# Fitting a nanobody to a transcriptional regulator

A glutamate at the end of a helix is the most distinctive residue of this site on the target, a transcriptional regulator. The starting nanobody cups it with the backbone of its CDR2 loop. Every structure and binding effect described here is predicted by computation, not measured.

Target sequence: MPEAPPPAPTGDELLKVLSALGNPHRMRIVAALMESRNYVSALARLIGMGRPLLHMHLQRLEAAGLVAGTLEVAEDGKTVKYFDVTPFFYELTPRVVAQAAATITDTTETDRTAGRSAKEEAK

Starting nanobody: QLQLVESGGGLVQAGGSLRLSCTASGSFGSMGWFRQGPGKEREFVAVILRRSGITIYVDSVKGRFTISRDNAKNTLYLQMNSLKSEDTAVYYCAALGIEDPRDFAYWGKGTRVTVSS

Numbering runs sequentially along each chain, without an antibody scheme. The target's glutamate, E35, shares a helix with R28, A31, A32 and M34. A loop from S36 to Y39 leads toward a second helix bearing A42, R45, L46 and I47, and Y82 lies on a nearby strand. Each trial makes one mutation in the baseline, meaning the best nanobody so far.

## CDR2 and the first helix

Trial 1 changes L to K at position 49, in CDR2, where the leucine nestles among the target's A31, A32, E35 and L46. The variant is predicted to bind far worse, and it has no reliable modelled pose. Although lysine could in principle pair with E35, its charge probably ends up in a mostly nonpolar space between the helices.

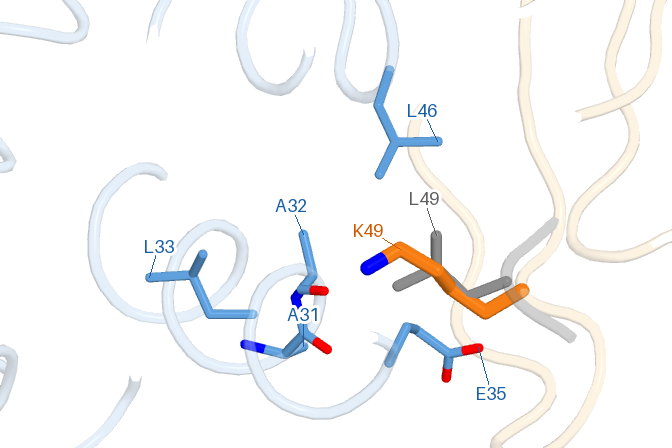
L to K at position 49, laid onto the baseline's pose, with the old side chain gray, the new one orange and the target's A31, A32, E35 and L46 blue. Each close-up shows one of several predicted models, with close polar atoms joined by dashes; some don't hold up in repeat predictions, and the text doesn't count them.

Trial 2 changes R to K at position 51. This arginine rests against the target's E35 and hydrogen-bonds to it through the binder's backbone. The mutation is predicted to boost binding and joins the baseline. Lysine keeps those contacts and adds a hydrogen bond to the backbone of E35, while the binder's R102 loses its packing against the target's Y39. The added bond may contribute, though the shift elsewhere leaves the cause uncertain.

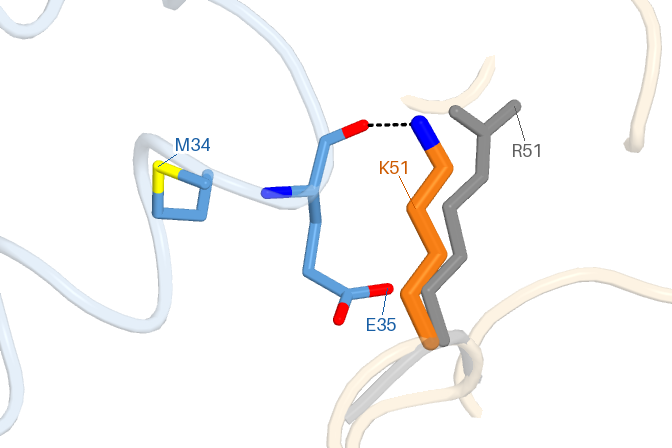
R to K at position 51, beside the target's M34 and E35.

## CDR3 along the target's loop and second helix

In CDR3, P101 only grazes the target's S36. Trial 3, P to Y at position 101, is predicted to be very damaging. Tyrosine does lie against S36, but the binder's L96 loses contact with the target's L46, and its R102 gives up packing against N38 and a hydrogen bond to Y82. Proline's rigid ring likely holds the loop in a shape that positions its neighbours.

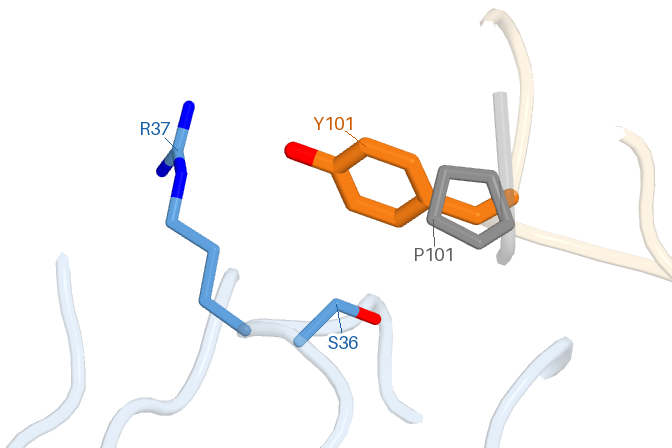
P to Y at position 101, near the target's S36 and R37.

Trial 4 changes R to D at position 102. The arginine lies against the target's N38 and Y82, hydrogen-bonding to Y82 and, through its own backbone, to N38. Aspartate makes a much poorer predicted binder, with no dependable placement on the target. Its side chain is probably too short to reach Y82, and it puts another negative charge into an already acidic CDR3.

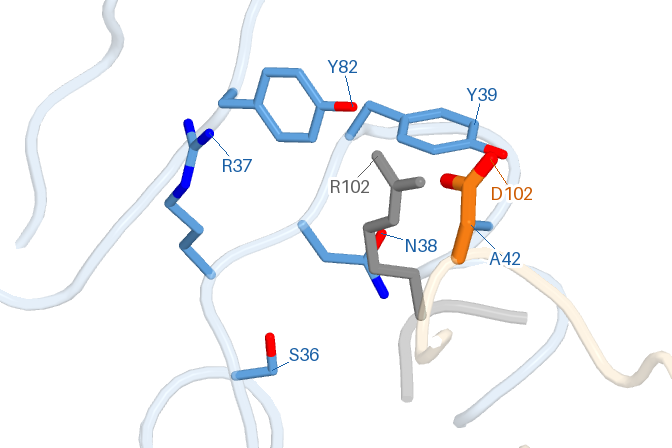
R to D at position 102, laid onto the baseline's pose, with the target's N38, Y39 and Y82.

The binder's D103 sits against the target's A42 and forms a salt bridge with R45. Changing D to I at position 103, in trial 5, is expected to hurt badly. Isoleucine merely brushes Y39 and R45, and the binder's R102 loses its backbone hydrogen bond to N38. A nonpolar side chain cannot replace the charge pair, which may also steady the adjacent backbone.

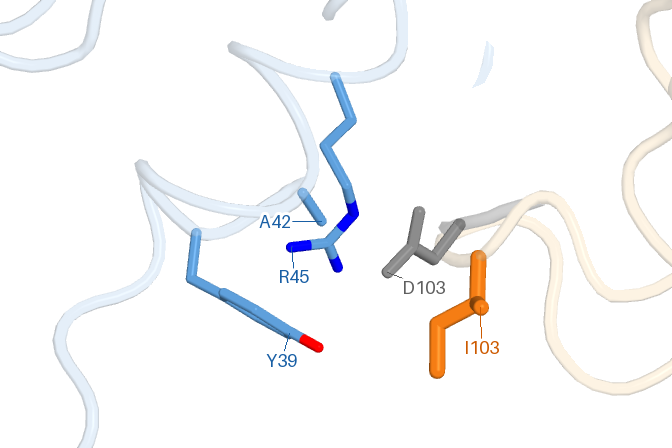
D to I at position 103, facing the target's Y39, A42 and R45.

Trial 6 changes F to D at position 104, where the ring covers the target's L46. This is predicted to diminish binding sharply, and no convincing complex emerges. Aspartate prefers water or a polar partner, so it is probably a poor match for a leucine surface.

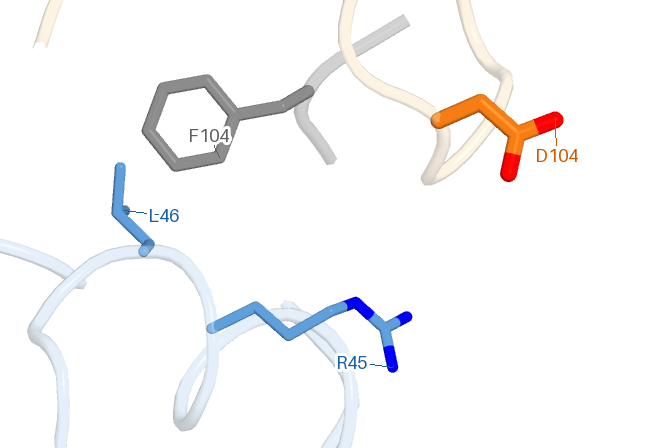
F to D at position 104, laid onto the baseline's pose, with the target's R45 and L46.

Trial 7 changes P to L at position 101, again replacing the proline that skims the target's S36. The result is predicted to bind much worse. Leucine settles against S36, but the binder's L96 comes away from L46, and its R102 loses both packing and backbone bonding with N38. Since aliphatic and aromatic replacements cause similar losses, the likely problem is the missing backbone constraint of proline.

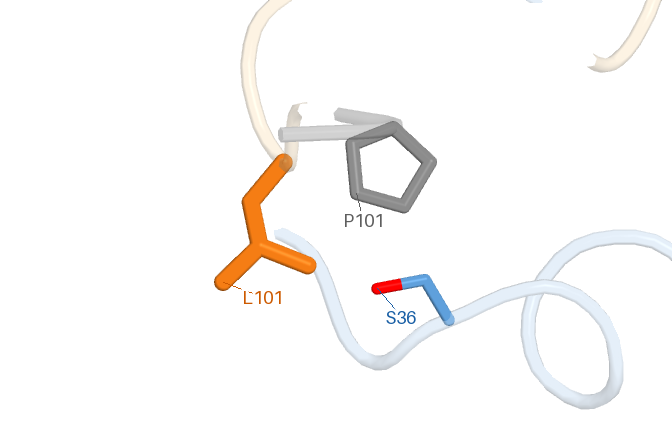
P to L at position 101, next to the target's S36.

In trial 8 the mutation is R to W at position 102, replacing the arginine that spans the target's N38 and Y82. It is predicted to be severely damaging, and the nanobody's placement becomes uncertain. Size alone seems insufficient here: a broad, rigid ring probably cannot follow the path of a slender chain with a polar tip.

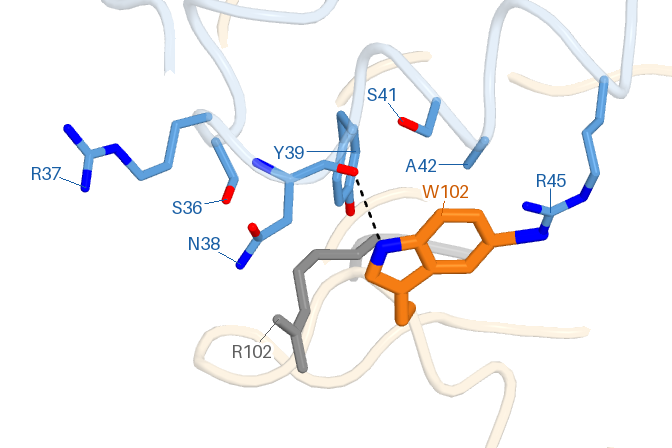
R to W at position 102, with the target's N38, Y39, A42 and R45.

## Side chains facing the paired helices

Back in CDR2, the backbone of S52 hydrogen-bonds to the target's E35. Trial 9 changes S to K at position 52 and gives a far poorer predicted binder, without a well-defined pose. The nearby negative charge does not rescue it, perhaps because a long side chain crowds the tight turn around E35.

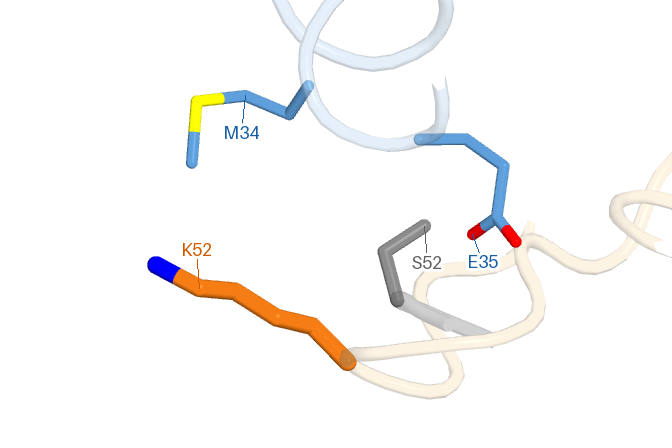
S to K at position 52, near the target's M34 and E35.

Trial 10 changes L to H at position 49, in the space bounded by the target's A31, A32, E35 and L46. The mutation is expected to hurt greatly, and it yields no trustworthy arrangement of the chains. Histidine is flat and polar, so even a mostly uncharged residue appears unable to stand in for leucine.

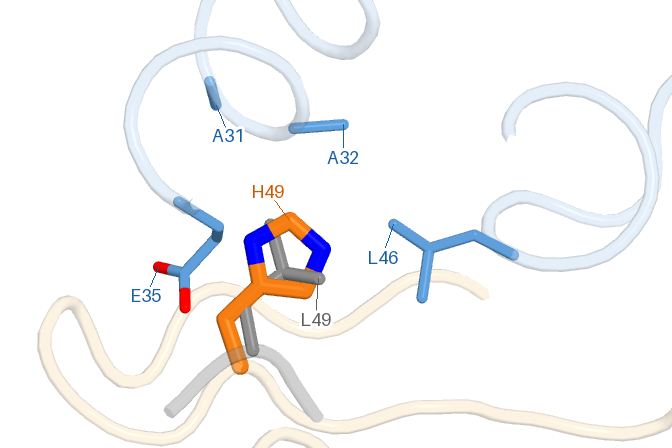
L to H at position 49, laid onto the baseline's pose, with the target's A31, A32, E35 and L46.

Trial 11 changes F to L at position 104, opposite the target's L46, which the ring contacts. The variant is predicted to bind far worse and cannot be placed with confidence. Leucine is still nonpolar, which suggests that this position depends on the reach or flat face of phenylalanine as well.

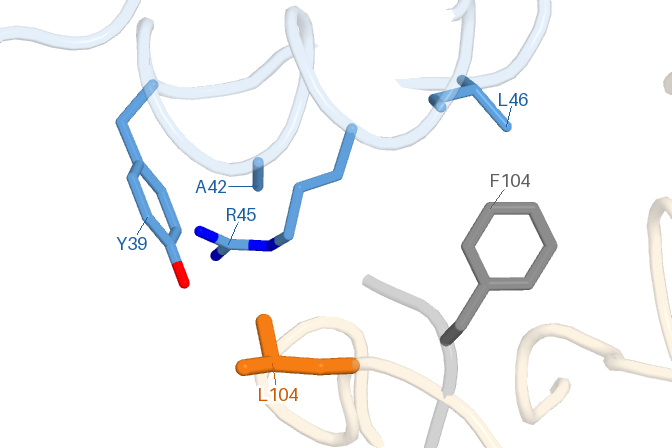
F to L at position 104, laid onto the baseline's pose, with the target's Y39, A42, R45 and L46.

The binder's I54, late in CDR2, makes only glancing contact with the target's A31. Trial 12, I to V at position 54, is predicted to be advantageous and is carried forward. Despite being a carbon smaller, valine rests more fully against A31. It keeps the branched, nonpolar character of isoleucine and may simply sit more easily against the helix.

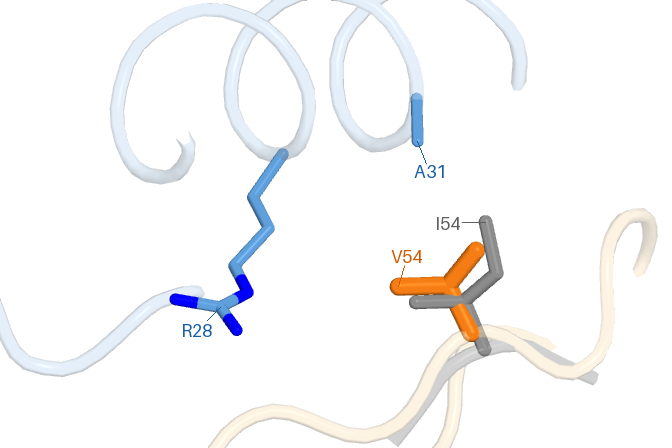
I to V at position 54, beside the target's R28 and A31.

Trial 13 changes L to A at position 96, at the base of CDR3, where leucine presses against the target's L46. This variant is predicted to bind better and becomes the baseline. Alanine makes no consistent target contact, the binder's L49 loses touch with L46, and its S52 loses the backbone bond to E35. These losses do not explain the gain, although relief of crowding is one possibility.

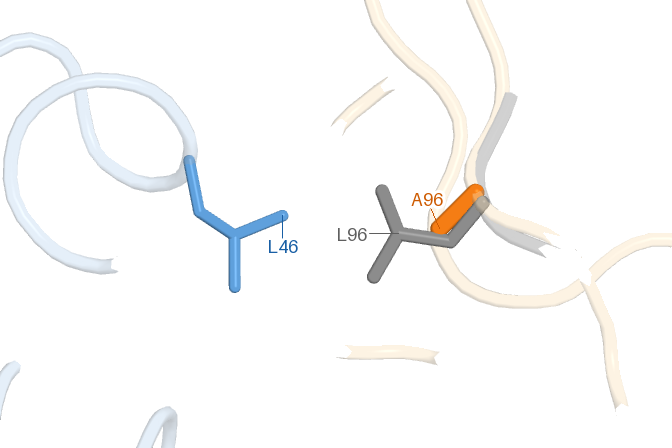
L to A at position 96, opposite the target's L46.

## The target's loop and the end of the second helix

In the current baseline, R102 lies against the target's N38 and Y39, with hydrogen bonds to N38 and Y82. Trial 14 changes R to T at position 102 and is predicted to diminish binding. Threonine preserves the packing and backbone bond at N38 but loses Y39 and Y82. It probably fits the loop more readily than aspartate or tryptophan while lacking arginine's reach.

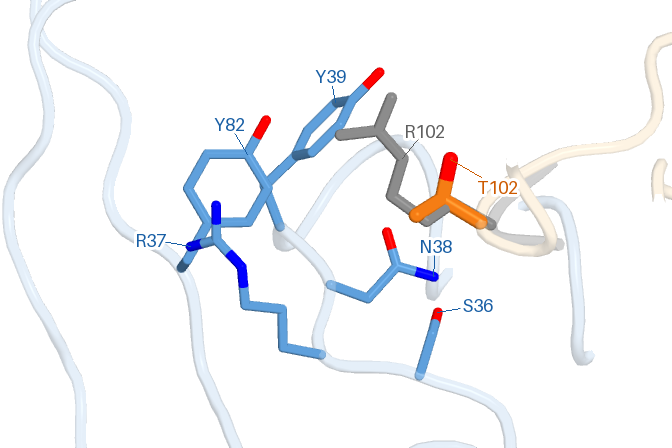
R to T at position 102, with the target's N38, Y39 and Y82.

Trial 15 changes V to F at position 47, on the binder's strand leading into CDR2, where valine lightly touches the target's L46 and I47. The outcome is a much poorer predicted binder. The ring packs against both residues and the binder's S52 regains its backbone bond to E35, but its S30 loses a hydrogen bond to that glutamate. The added bulk may shift the nanobody, so extra contact need not mean a better fit.

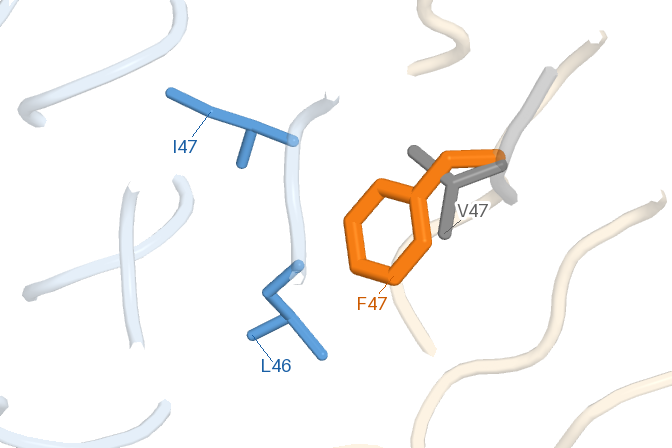
V to F at position 47 of the binder, facing the target's L46 and I47.

## The turn around the glutamate

The binder's R50 hydrogen-bonds to the target's E35 through its backbone. Trial 16, R to N at position 50, is predicted to be tolerated, with no clear change, and the baseline keeps arginine. Asparagine makes the same bond, presumably because a backbone contact depends little on this side chain.

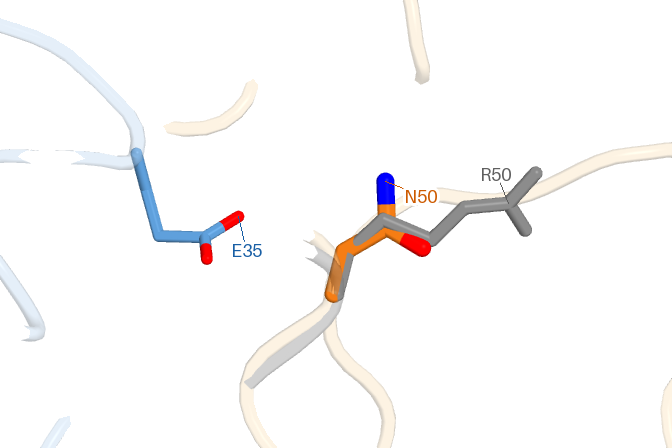
R to N at position 50, beside the target's E35.

Trial 17 changes L to Y at position 49, where leucine now contacts the target's A31, A32 and E35. It is predicted to be highly damaging and leaves no credible pose. Tyrosine is probably too bulky, and like lysine and histidine it brings a polar group to a spot that seems to suit a compact hydrocarbon.

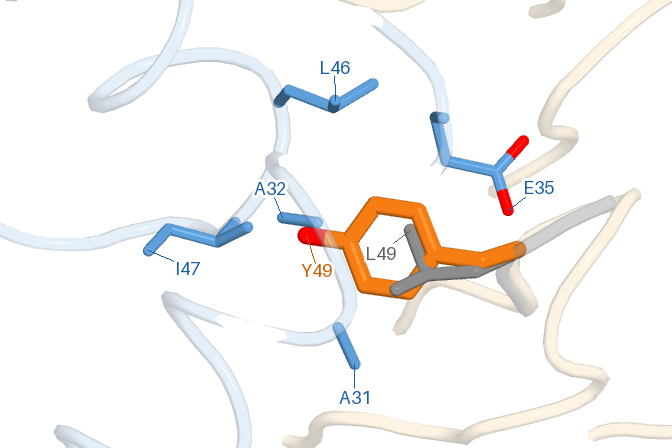
L to Y at position 49, laid onto the baseline's pose, with the target's A31, A32, E35, L46 and I47.

By now the binder's S52 only skims the target's A31 and E35. With S to T at position 52, in trial 18, the nanobody is predicted to bind about as well as before, and serine stays. Threonine brushes the same residues and M34, while the binder's D103 gains packing against R45. The turn seems to have room for an extra methyl group.

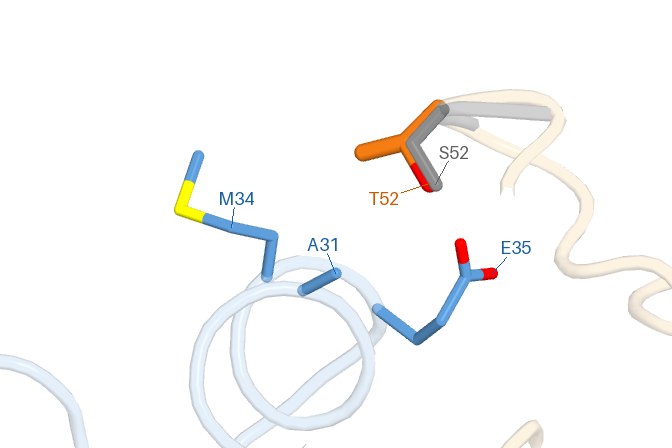
S to T at position 52, near the target's A31, M34 and E35.

Trial 19 changes K to R at position 51, where lysine rests against the target's E35 and hydrogen-bonds with it. This reversal is expected neither to help nor to hurt appreciably, so lysine remains. Arginine keeps the packing and its own backbone bond to E35, but its side chain bonds to the backbone of M34 instead. Lysine's earlier predicted advantage may therefore depend on the surrounding sequence, which has since changed.

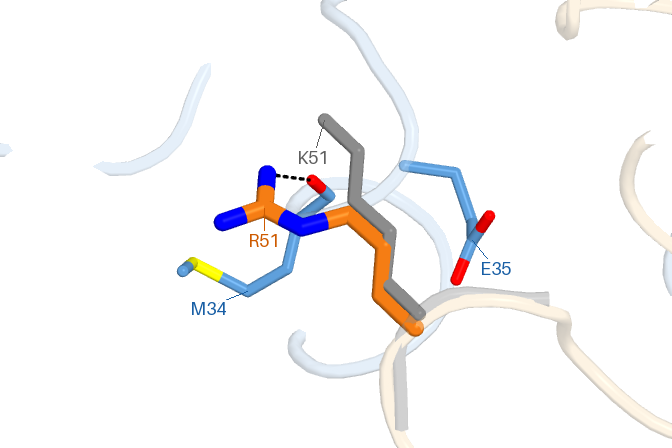
K to R at position 51, with the target's M34 and E35.

## The interface as a whole

The best design combines R to K at position 51, I to V at position 54 and L to A at position 96. It is predicted to bind far better than the starting nanobody, and its interface is modelled with confidence.

Final nanobody: QLQLVESGGGLVQAGGSLRLSCTASGSFGSMGWFRQGPGKEREFVAVILRKSGVTIYVDSVKGRFTISRDNAKNTLYLQMNSLKSEDTAVYYCAAAGIEDPRDFAYWGKGTRVTVSS

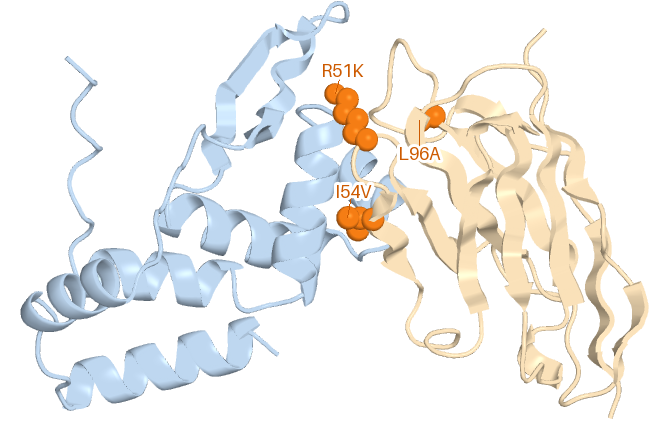
The whole final complex, with the target pale blue, the binder pale orange and the side chains that differ from the start as orange spheres.

Along the target's first helix, the predictions favor a CDR2 that holds E35 with its backbone. Binder position 50 accepts arginine or asparagine, position 51 lysine or, in the final setting, arginine, and position 52 a small residue such as serine or threonine. Leucine at 49 and valine at 54 provide the preferred nonpolar fit. The binder's S30 also bonds to E35, its F44 and I56 cover the target's I47, and its K62 sits near the like-charged R28, but no trial tests these positions.

In CDR3, the predictions favor a small alanine at 96, proline at 101, a long arginine at 102 reaching the target's Y82, aspartate at 103 paired with R45, and phenylalanine at 104 over R45 and L46. They argue against polar or bulky residues at binder position 49, a long lysine at 52, a large ring at 47, and giving up the proline, arginine, salt bridge or aromatic ring of that CDR3 stretch.